User: The target is a DUF427 domain-containing protein from Aurantimonas: MSDARTLQTGRYAIDHIRKPVTVYFHDDIIASTDHALLVREEGAEPIYYIPRDRVHTAFFVDSDRGGVPEAKGQAQFWTISAMNRAGQDAAWAYTEPVDELSAVRDHIAFDPTQVRVEVGGPPAGAVEETL

The starting nanobody, numbered sequentially along its chain, is: QVQLVESGGGLVQAGGSLRLSCAASGSIASNYVRGWYRQAPGKQRELVATIDNDGTALYADSVKGRFTISRDNAKNTVYLQMNSLKPEDTAVYYCRHLDIYGNSAKEYWGQGTQVTVSS

Predicted structure:
């Protein structure tokens, strides 16, 4: 059971996802949580943000990208590197997010063109009460 | 160079438990991911669970809540505790270790251990 909640903040809608969210880079699992955020912005692709402690940062290589200042706040980028494959700047975090996006502090975002995000649901027989 | 020795597989009735072990010998990188994959006959090998050098554990949806991955750093060993086993968990379970060196990585696989869950 999942109670998705949406917070409207400035030009953003932030969905609190309570279903399993798993992030893959090719054949490797990079992250998994049932507490992801989905940040939606008109005119942009929605982006999943995963709590930092649910990410295998062993796959991260520091990136030279310094897009500072970002419109969403100060950002740190990483390349995801696994085997013979690299996802340049495929992960990032806002170390000092703007006030409208304070919820994404301590979360890692992933480039949806470079990773696969799988969203699951509860098993059919596991439906719980909804508030 | 890393060598992986798996143990703990076997035959068990549905609802039972097994604990798999994956001991690594040789030098391992400070930055690594180790985990378990499984392959049933006629199916693709699939992820089961992984744990990294920080102790972060991640699981496939199909085993979440039933399986627990853990590590013993002193023994350089990773464990998979499998509870509430189901017939669909029947597979050969492979340990995978990935040493990570900045832009490169080295992959090691165990020989696999059979887990059979009878109904």
């Amino acid at each position: 059971m999942s109670d998705a909640r949406t917070l409207q903040t400035g030009r953003y809608a932030i969905d609190h996802i309570r279903k399993p969210v798993t992030v893959y880079f090719h054949d490797d699992i990079i992250a998994s949580t049932d507490h992801a955020l989905l940040v939606r912005e008109e005119g942009a692709e929605p982006i999943y943000y995963i709590p930092r402690d649910r990410v295998h940062t062993a796959f991260f290589v520091d990136s030279d990208r310094g897009g500072v200042p970002e419109a969403k706040g100060q950002a740190q980028f990483w390349t995801i590197s696994a085997m013979n494959r690299a996802g340049q700047d495929a992960a990032w975090a806002y170390t000092e997010p703007v006030d409208e996006l304070s919820a994404v502090r301590d979360h890692i975002a992933f480039d949806p063109t470079q990773v696969r995000v799988e969203v699951g649901g509860p098993p059919a027989g596991a439906v719980e009460e909804t508030l | 160079q890393v060598q992986l020795v798996e143990s703990g597989g076997g035959l068990v009735q549905a609802g039972g438990s097994l604990r798999l072990s994956c001991a690594a010998s040789g030098s391992i990188a400070s930055n690594y991911v180790r985990g378990w994959y499984r392959q049933a006959p006629g199916k693709q090998r699939e992820l089961v669970a992984t744990i990294d050098n920080d102790g972060t554990a991640l699981y496939a949806d199909s085993v979440k809540g039933r399986f627990t991955i853990s590590r013993d750093n002193a023994k350089n060993t990773v464990y998979l505790q499998m509870n509430s086993l189901k017939p669909e968990d029947t597979a050969v379970y492979y340990c995978r270790h990935l040493d990570i060196y900045g832009n490169s990585a080295k992959e090691y696989w165990g020989q696999g251990t059979q887990v059979t869950v009878s109904s």

Expert: All structures and binding effects here are computational predictions, with no experimental measurements behind them.

User: Up, down or flat: binding after V33I, N53S and L58F together?

Expert: Far down, in the prediction, so the starting sequence remains the working design. Originally, V33 in CDR1 rests against target F59, while in CDR2, N53 grazes target A58 and L58 nestles among target I29, A31, S32, R54 and H56. The variant has no reliable placement. Larger side chains may crowd the interface, but no single replacement can be blamed.

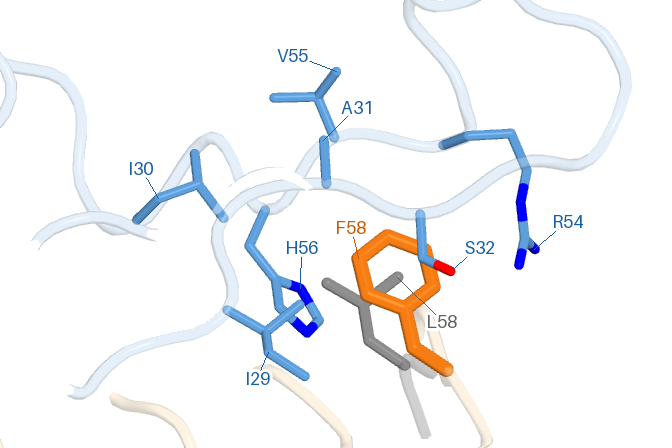
L58F near target I29, A31, S32, R54 and H56, with the old side chain gray, the new one orange and target residues blue. Here and below, any dashes link polar atoms that lie close in one sampled model; the description keeps to bonds found in a majority of the models.

User: Is N31K an improvement over the working design?

Expert: Yes, a predicted improvement, and it carries forward. In CDR1, N31 touches target A58 and hydrogen-bonds to its backbone. Lysine keeps the touch but loses that bond, so these contacts alone don't explain the gain.

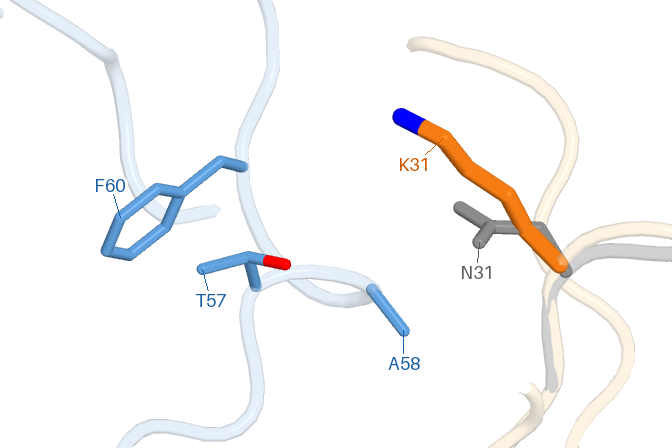
N31K beside target T57, A58 and F60.

User: Are L58T, L98A and N103S together expected to increase affinity?

Expert: No; a large decrease is expected. Besides L58's broad contact, the working design has CDR3's L98 against target F59 and M83, and N103's backbone bonded to target S81. The variant finds no dependable binding position, perhaps because shrinking both leucines removes hydrophobic surface.

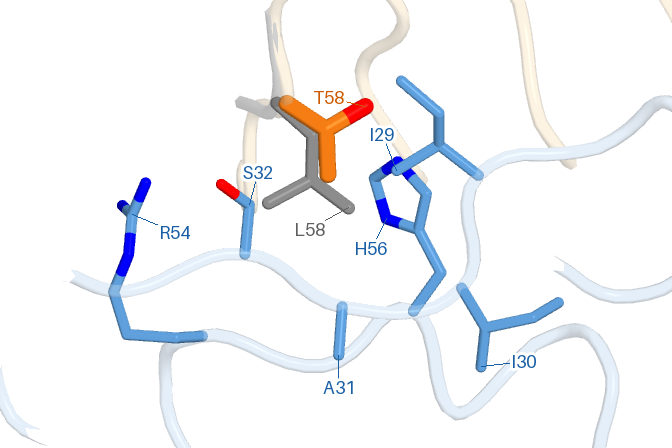
L58T overlaid on the earlier pose, near target I29, R54 and H56.

User: What is your best estimate for I100V: does it strengthen, weaken or preserve binding?

Expert: It preserves binding, by this estimate, and I100 stays. This CDR3 isoleucine lies against target A58 and F59, whereas the shorter valine only brushes target A58 and S81. The closer fit seems dispensable.

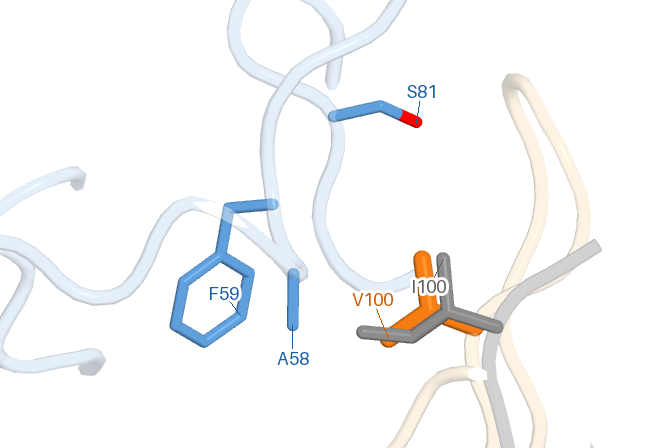
I100V with target A58, F59 and S81.

User: Imagine the working design with Y32K, R96G and I100L. How would its affinity compare?

Expert: Predicted affinity is much lower, with no trustworthy pose. The replacements affect CDR1's Y32, which skims target A58, I100's contacts, and a salt bridge from CDR3's R96 to target D28. Glycine cannot form that bridge, a plausible but unisolated cause.

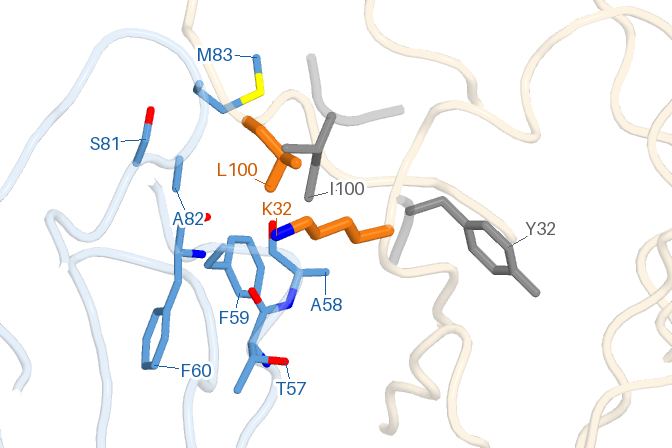
I100L and Y32K overlaid on the earlier pose, near target A58, F59 and M83.

User: Is binding preserved, improved or reduced following Y59E?

Expert: Improved, as modelled, so E59 joins the working design. The CDR2 tyrosine has no persistent target contact, and glutamate just grazes target S32. So faint a contact leaves the gain unexplained.

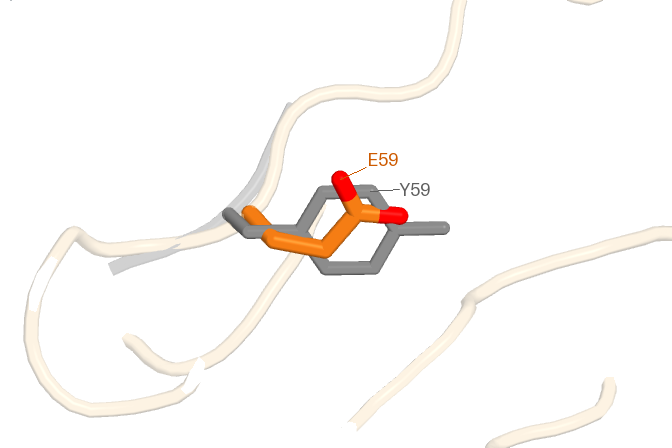
Y59E, with no target residue close enough to draw.

User: Does T56N send binding up, down or nowhere?

Expert: Down, by prediction. In CDR2, T56 sits against target R54 and H56, while asparagine only brushes target D53, V55 and H56. Threonine's compact, branched shape probably fits better than the more polar amide.

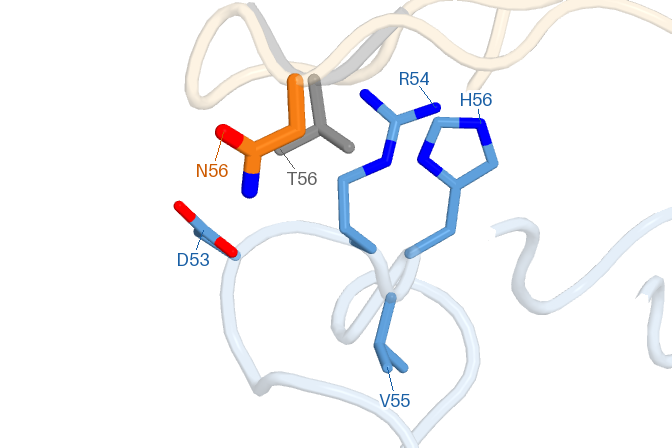
T56N alongside target D53, R54, V55 and H56.

User: Does D52N improve on the working design?

Expert: No, it's a big predicted step backward. D52 in CDR2 presses against target H56 and hydrogen-bonds to it, but the asparagine variant cannot be placed reliably. The side chains are nearly the same size, suggesting that the histidine needs the charged carboxylate as its partner.

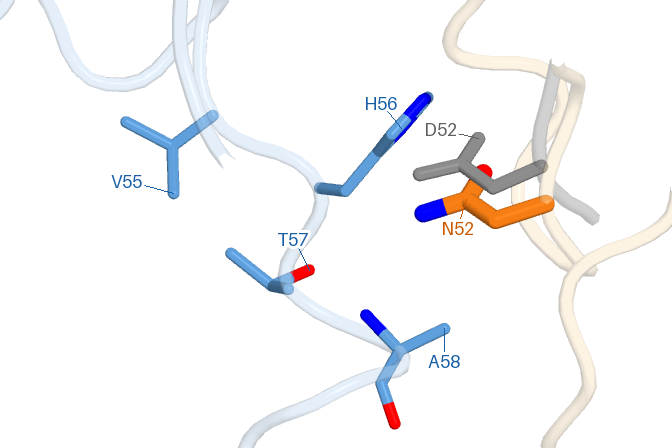
D52N near target V55, H56, T57 and A58.

User: Should we expect R96M to increase affinity?

Expert: No; a steep decrease is expected. Arginine pairs with target D28, whereas methionine makes no lasting target contact. Methionine is long but uncharged, so the loss points to the salt bridge itself.

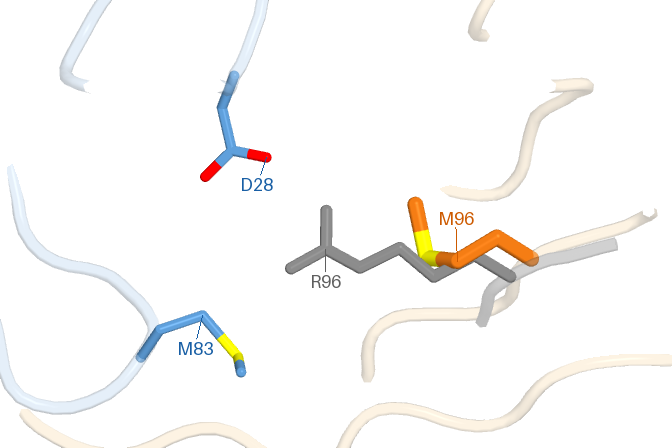
R96M with target D28 and M83.

User: Would you estimate that V33T strengthens, weakens or preserves binding?

Expert: It weakens binding greatly, by this estimate. Threonine keeps valine's contact with target F59 and even adds target H56. But it trades a methyl for a hydroxyl, which is probably costly to bury beside an aromatic ring without a hydrogen bond.

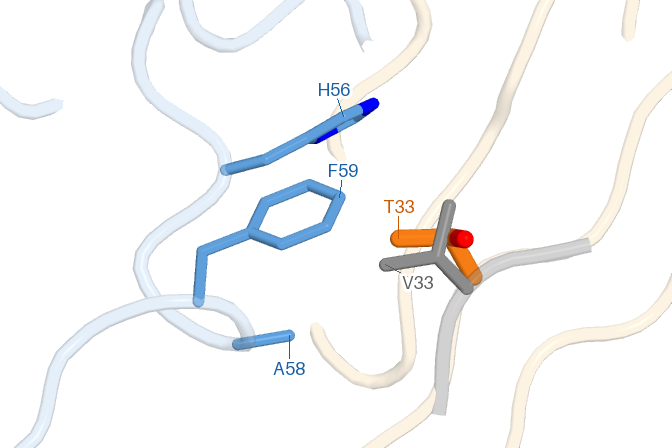
V33T beside target H56, A58 and F59.

User: Suppose only Y32S differs from the working design. How would affinity compare?

Expert: Computed affinity is lower. Tyrosine and serine both merely skim target A58, so the contacts offer no explanation. The ring may help support the binder's own loops.

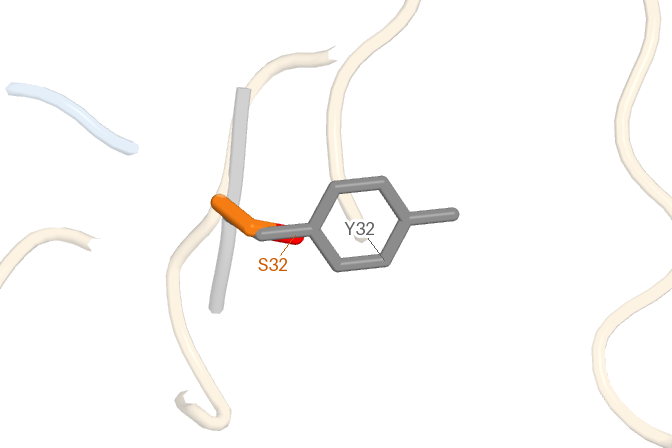
Y32S, with no target residue within drawing range.

User: Following K31M, T56L and A57I, is binding preserved, improved or reduced?

Expert: Sharply reduced, in the prediction. In the current model, K31 hydrogen-bonds to the backbone of target F60; methionine only rests on target A58. L56 keeps threonine's contacts and adds target V55. In CDR2, A57's backbone bond to target R54 gives way to a faint touch from isoleucine. The added hydrophobic contact apparently cannot offset the lost bonds.

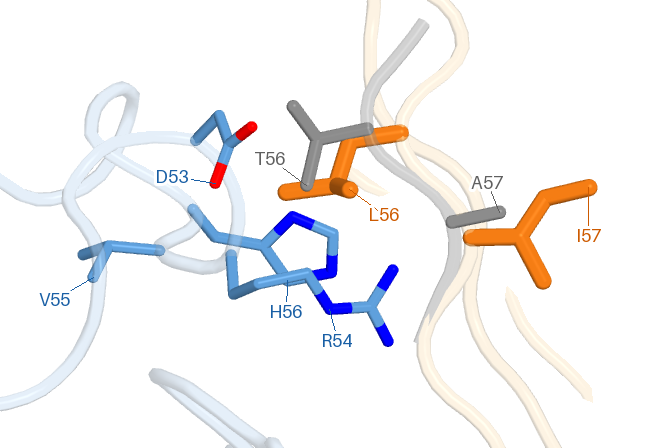
T56L and A57I by target D53, R54, V55 and H56.

User: Binding after A29S, N103M and A105S: up, down or flat?

Expert: Up, as predicted, and all three enter the working design. In CDR3, N103 now only grazes target V61 and S81, while methionine settles against target V61, T79 and S81, with a backbone hydrogen bond to S81. S105 exchanges alanine's contact with target M83 for a hydrogen bond to its backbone. CDR1 position 29 has no sustained target contact either way. The CDR3 changes plausibly help, though neither is tested alone.

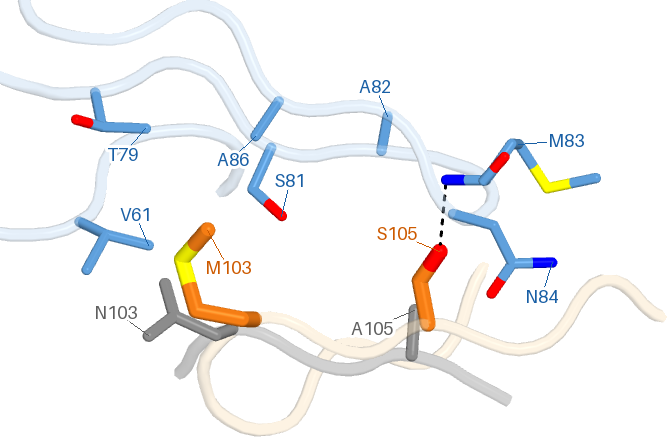
N103M and A105S near target V61, T79, S81 and M83.

User: Is the variant with D52M, L58I and S105N an improvement?

Expert: No, it's a major predicted setback, with no credible pose. It removes the carboxylate bonded to target H56, reshapes the leucine beside target I29 and replaces the serine bonded to target M83. Given D52N, losing the aspartate could be enough.

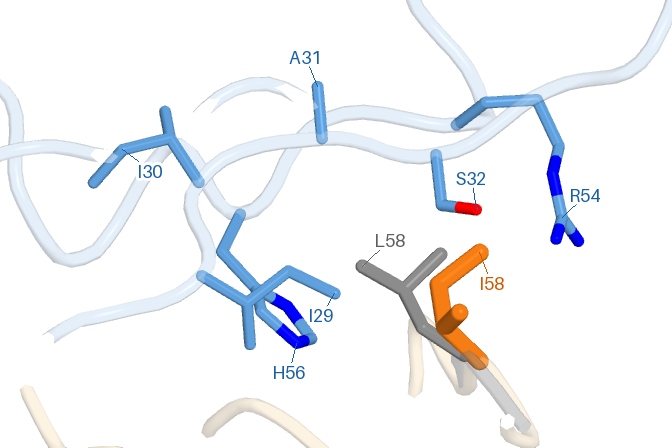
L58I overlaid on the earlier pose, near target I29, R54 and H56.

User: Is K31G expected to raise affinity?

Expert: No; a decrease is expected. Lysine lies along target A58 and bonds to the backbone of target F60, while glycine holds no stable contact. That reach may also explain lysine's advantage over asparagine.

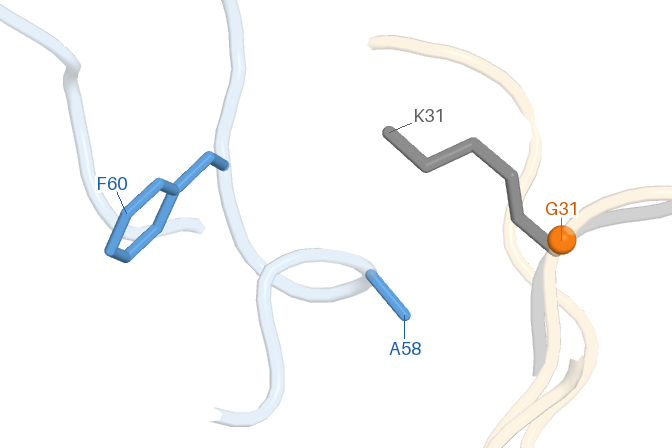
K31G with target A58 and F60.

User: What is your estimate for D52W: stronger, weaker or unchanged binding?

Expert: Far weaker, by this estimate, and no convincing pose emerges. Tryptophan cannot reproduce aspartate's pairing with target H56 and may be too bulky, although D52N shows that similar size is not sufficient.

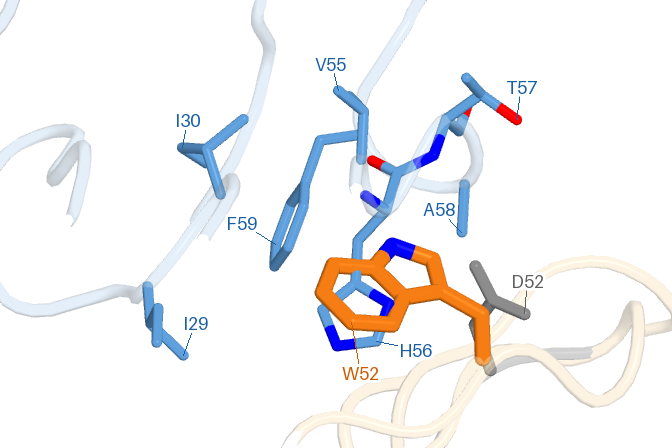
D52W overlaid on the earlier pose, near target I29, H56 and F59.

User: Picture the working design with I51Q, D52T and N53S. How would affinity compare?

Expert: Predicted affinity is much lower, and the placement is uncertain. In this CDR2 stretch, I51 brushes target H56, D52 bonds to it and N53 grazes target A58. The effects are inseparable, but the result matches every other variant lacking the aspartate.

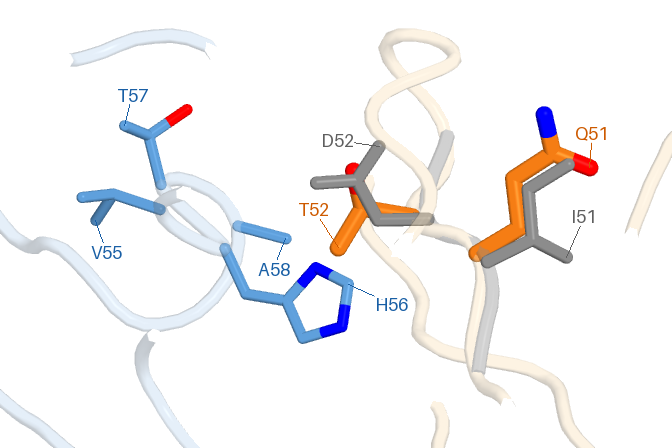
D52T and I51Q near target V55, H56, T57 and A58.

User: Which design is best overall, and what does this target want?

Expert: The best carries A29S, N31K, Y59E, N103M and A105S. It is predicted to bind far better than the start, with a confidently modelled interface: QVQLVESGGGLVQAGGSLRLSCAASGSISSKYVRGWYRQAPGKQRELVATIDNDGTALEADSVKGRFTISRDNAKNTVYLQMNSLKPEDTAVYYCRHLDIYGMSSKEYWGQGTQVTVSS

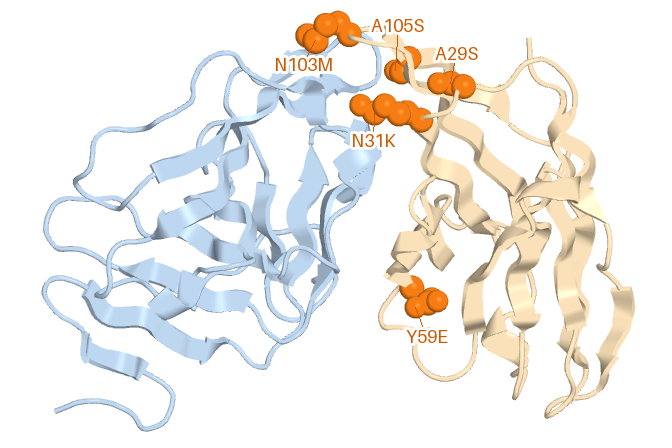
The final complex, with the target pale blue, the binder pale orange and side chains differing from the start as orange spheres.

The predictions favor an aspartate at binder position 52 for target H56, an arginine at 96 for target D28, and a nonpolar valine at 33 against target F59. Binder L58 and L98 supply hydrophobic contact around target I29 and M83, respectively, though neither is varied alone.

Around that core, they favor a long, hydrogen-bonding lysine at binder position 31, a compact threonine at 56, and methionine at 103 together with serine at 105. Y32 and E59 are preferred for unclear reasons, and position 100 tolerates valine.

The predictions argue against neutralizing D52 or R96, putting a hydroxyl at 33, or shrinking 31 or 32. Extra contacts alone are no guide: side chains seem to need chemistry that matches their target partners.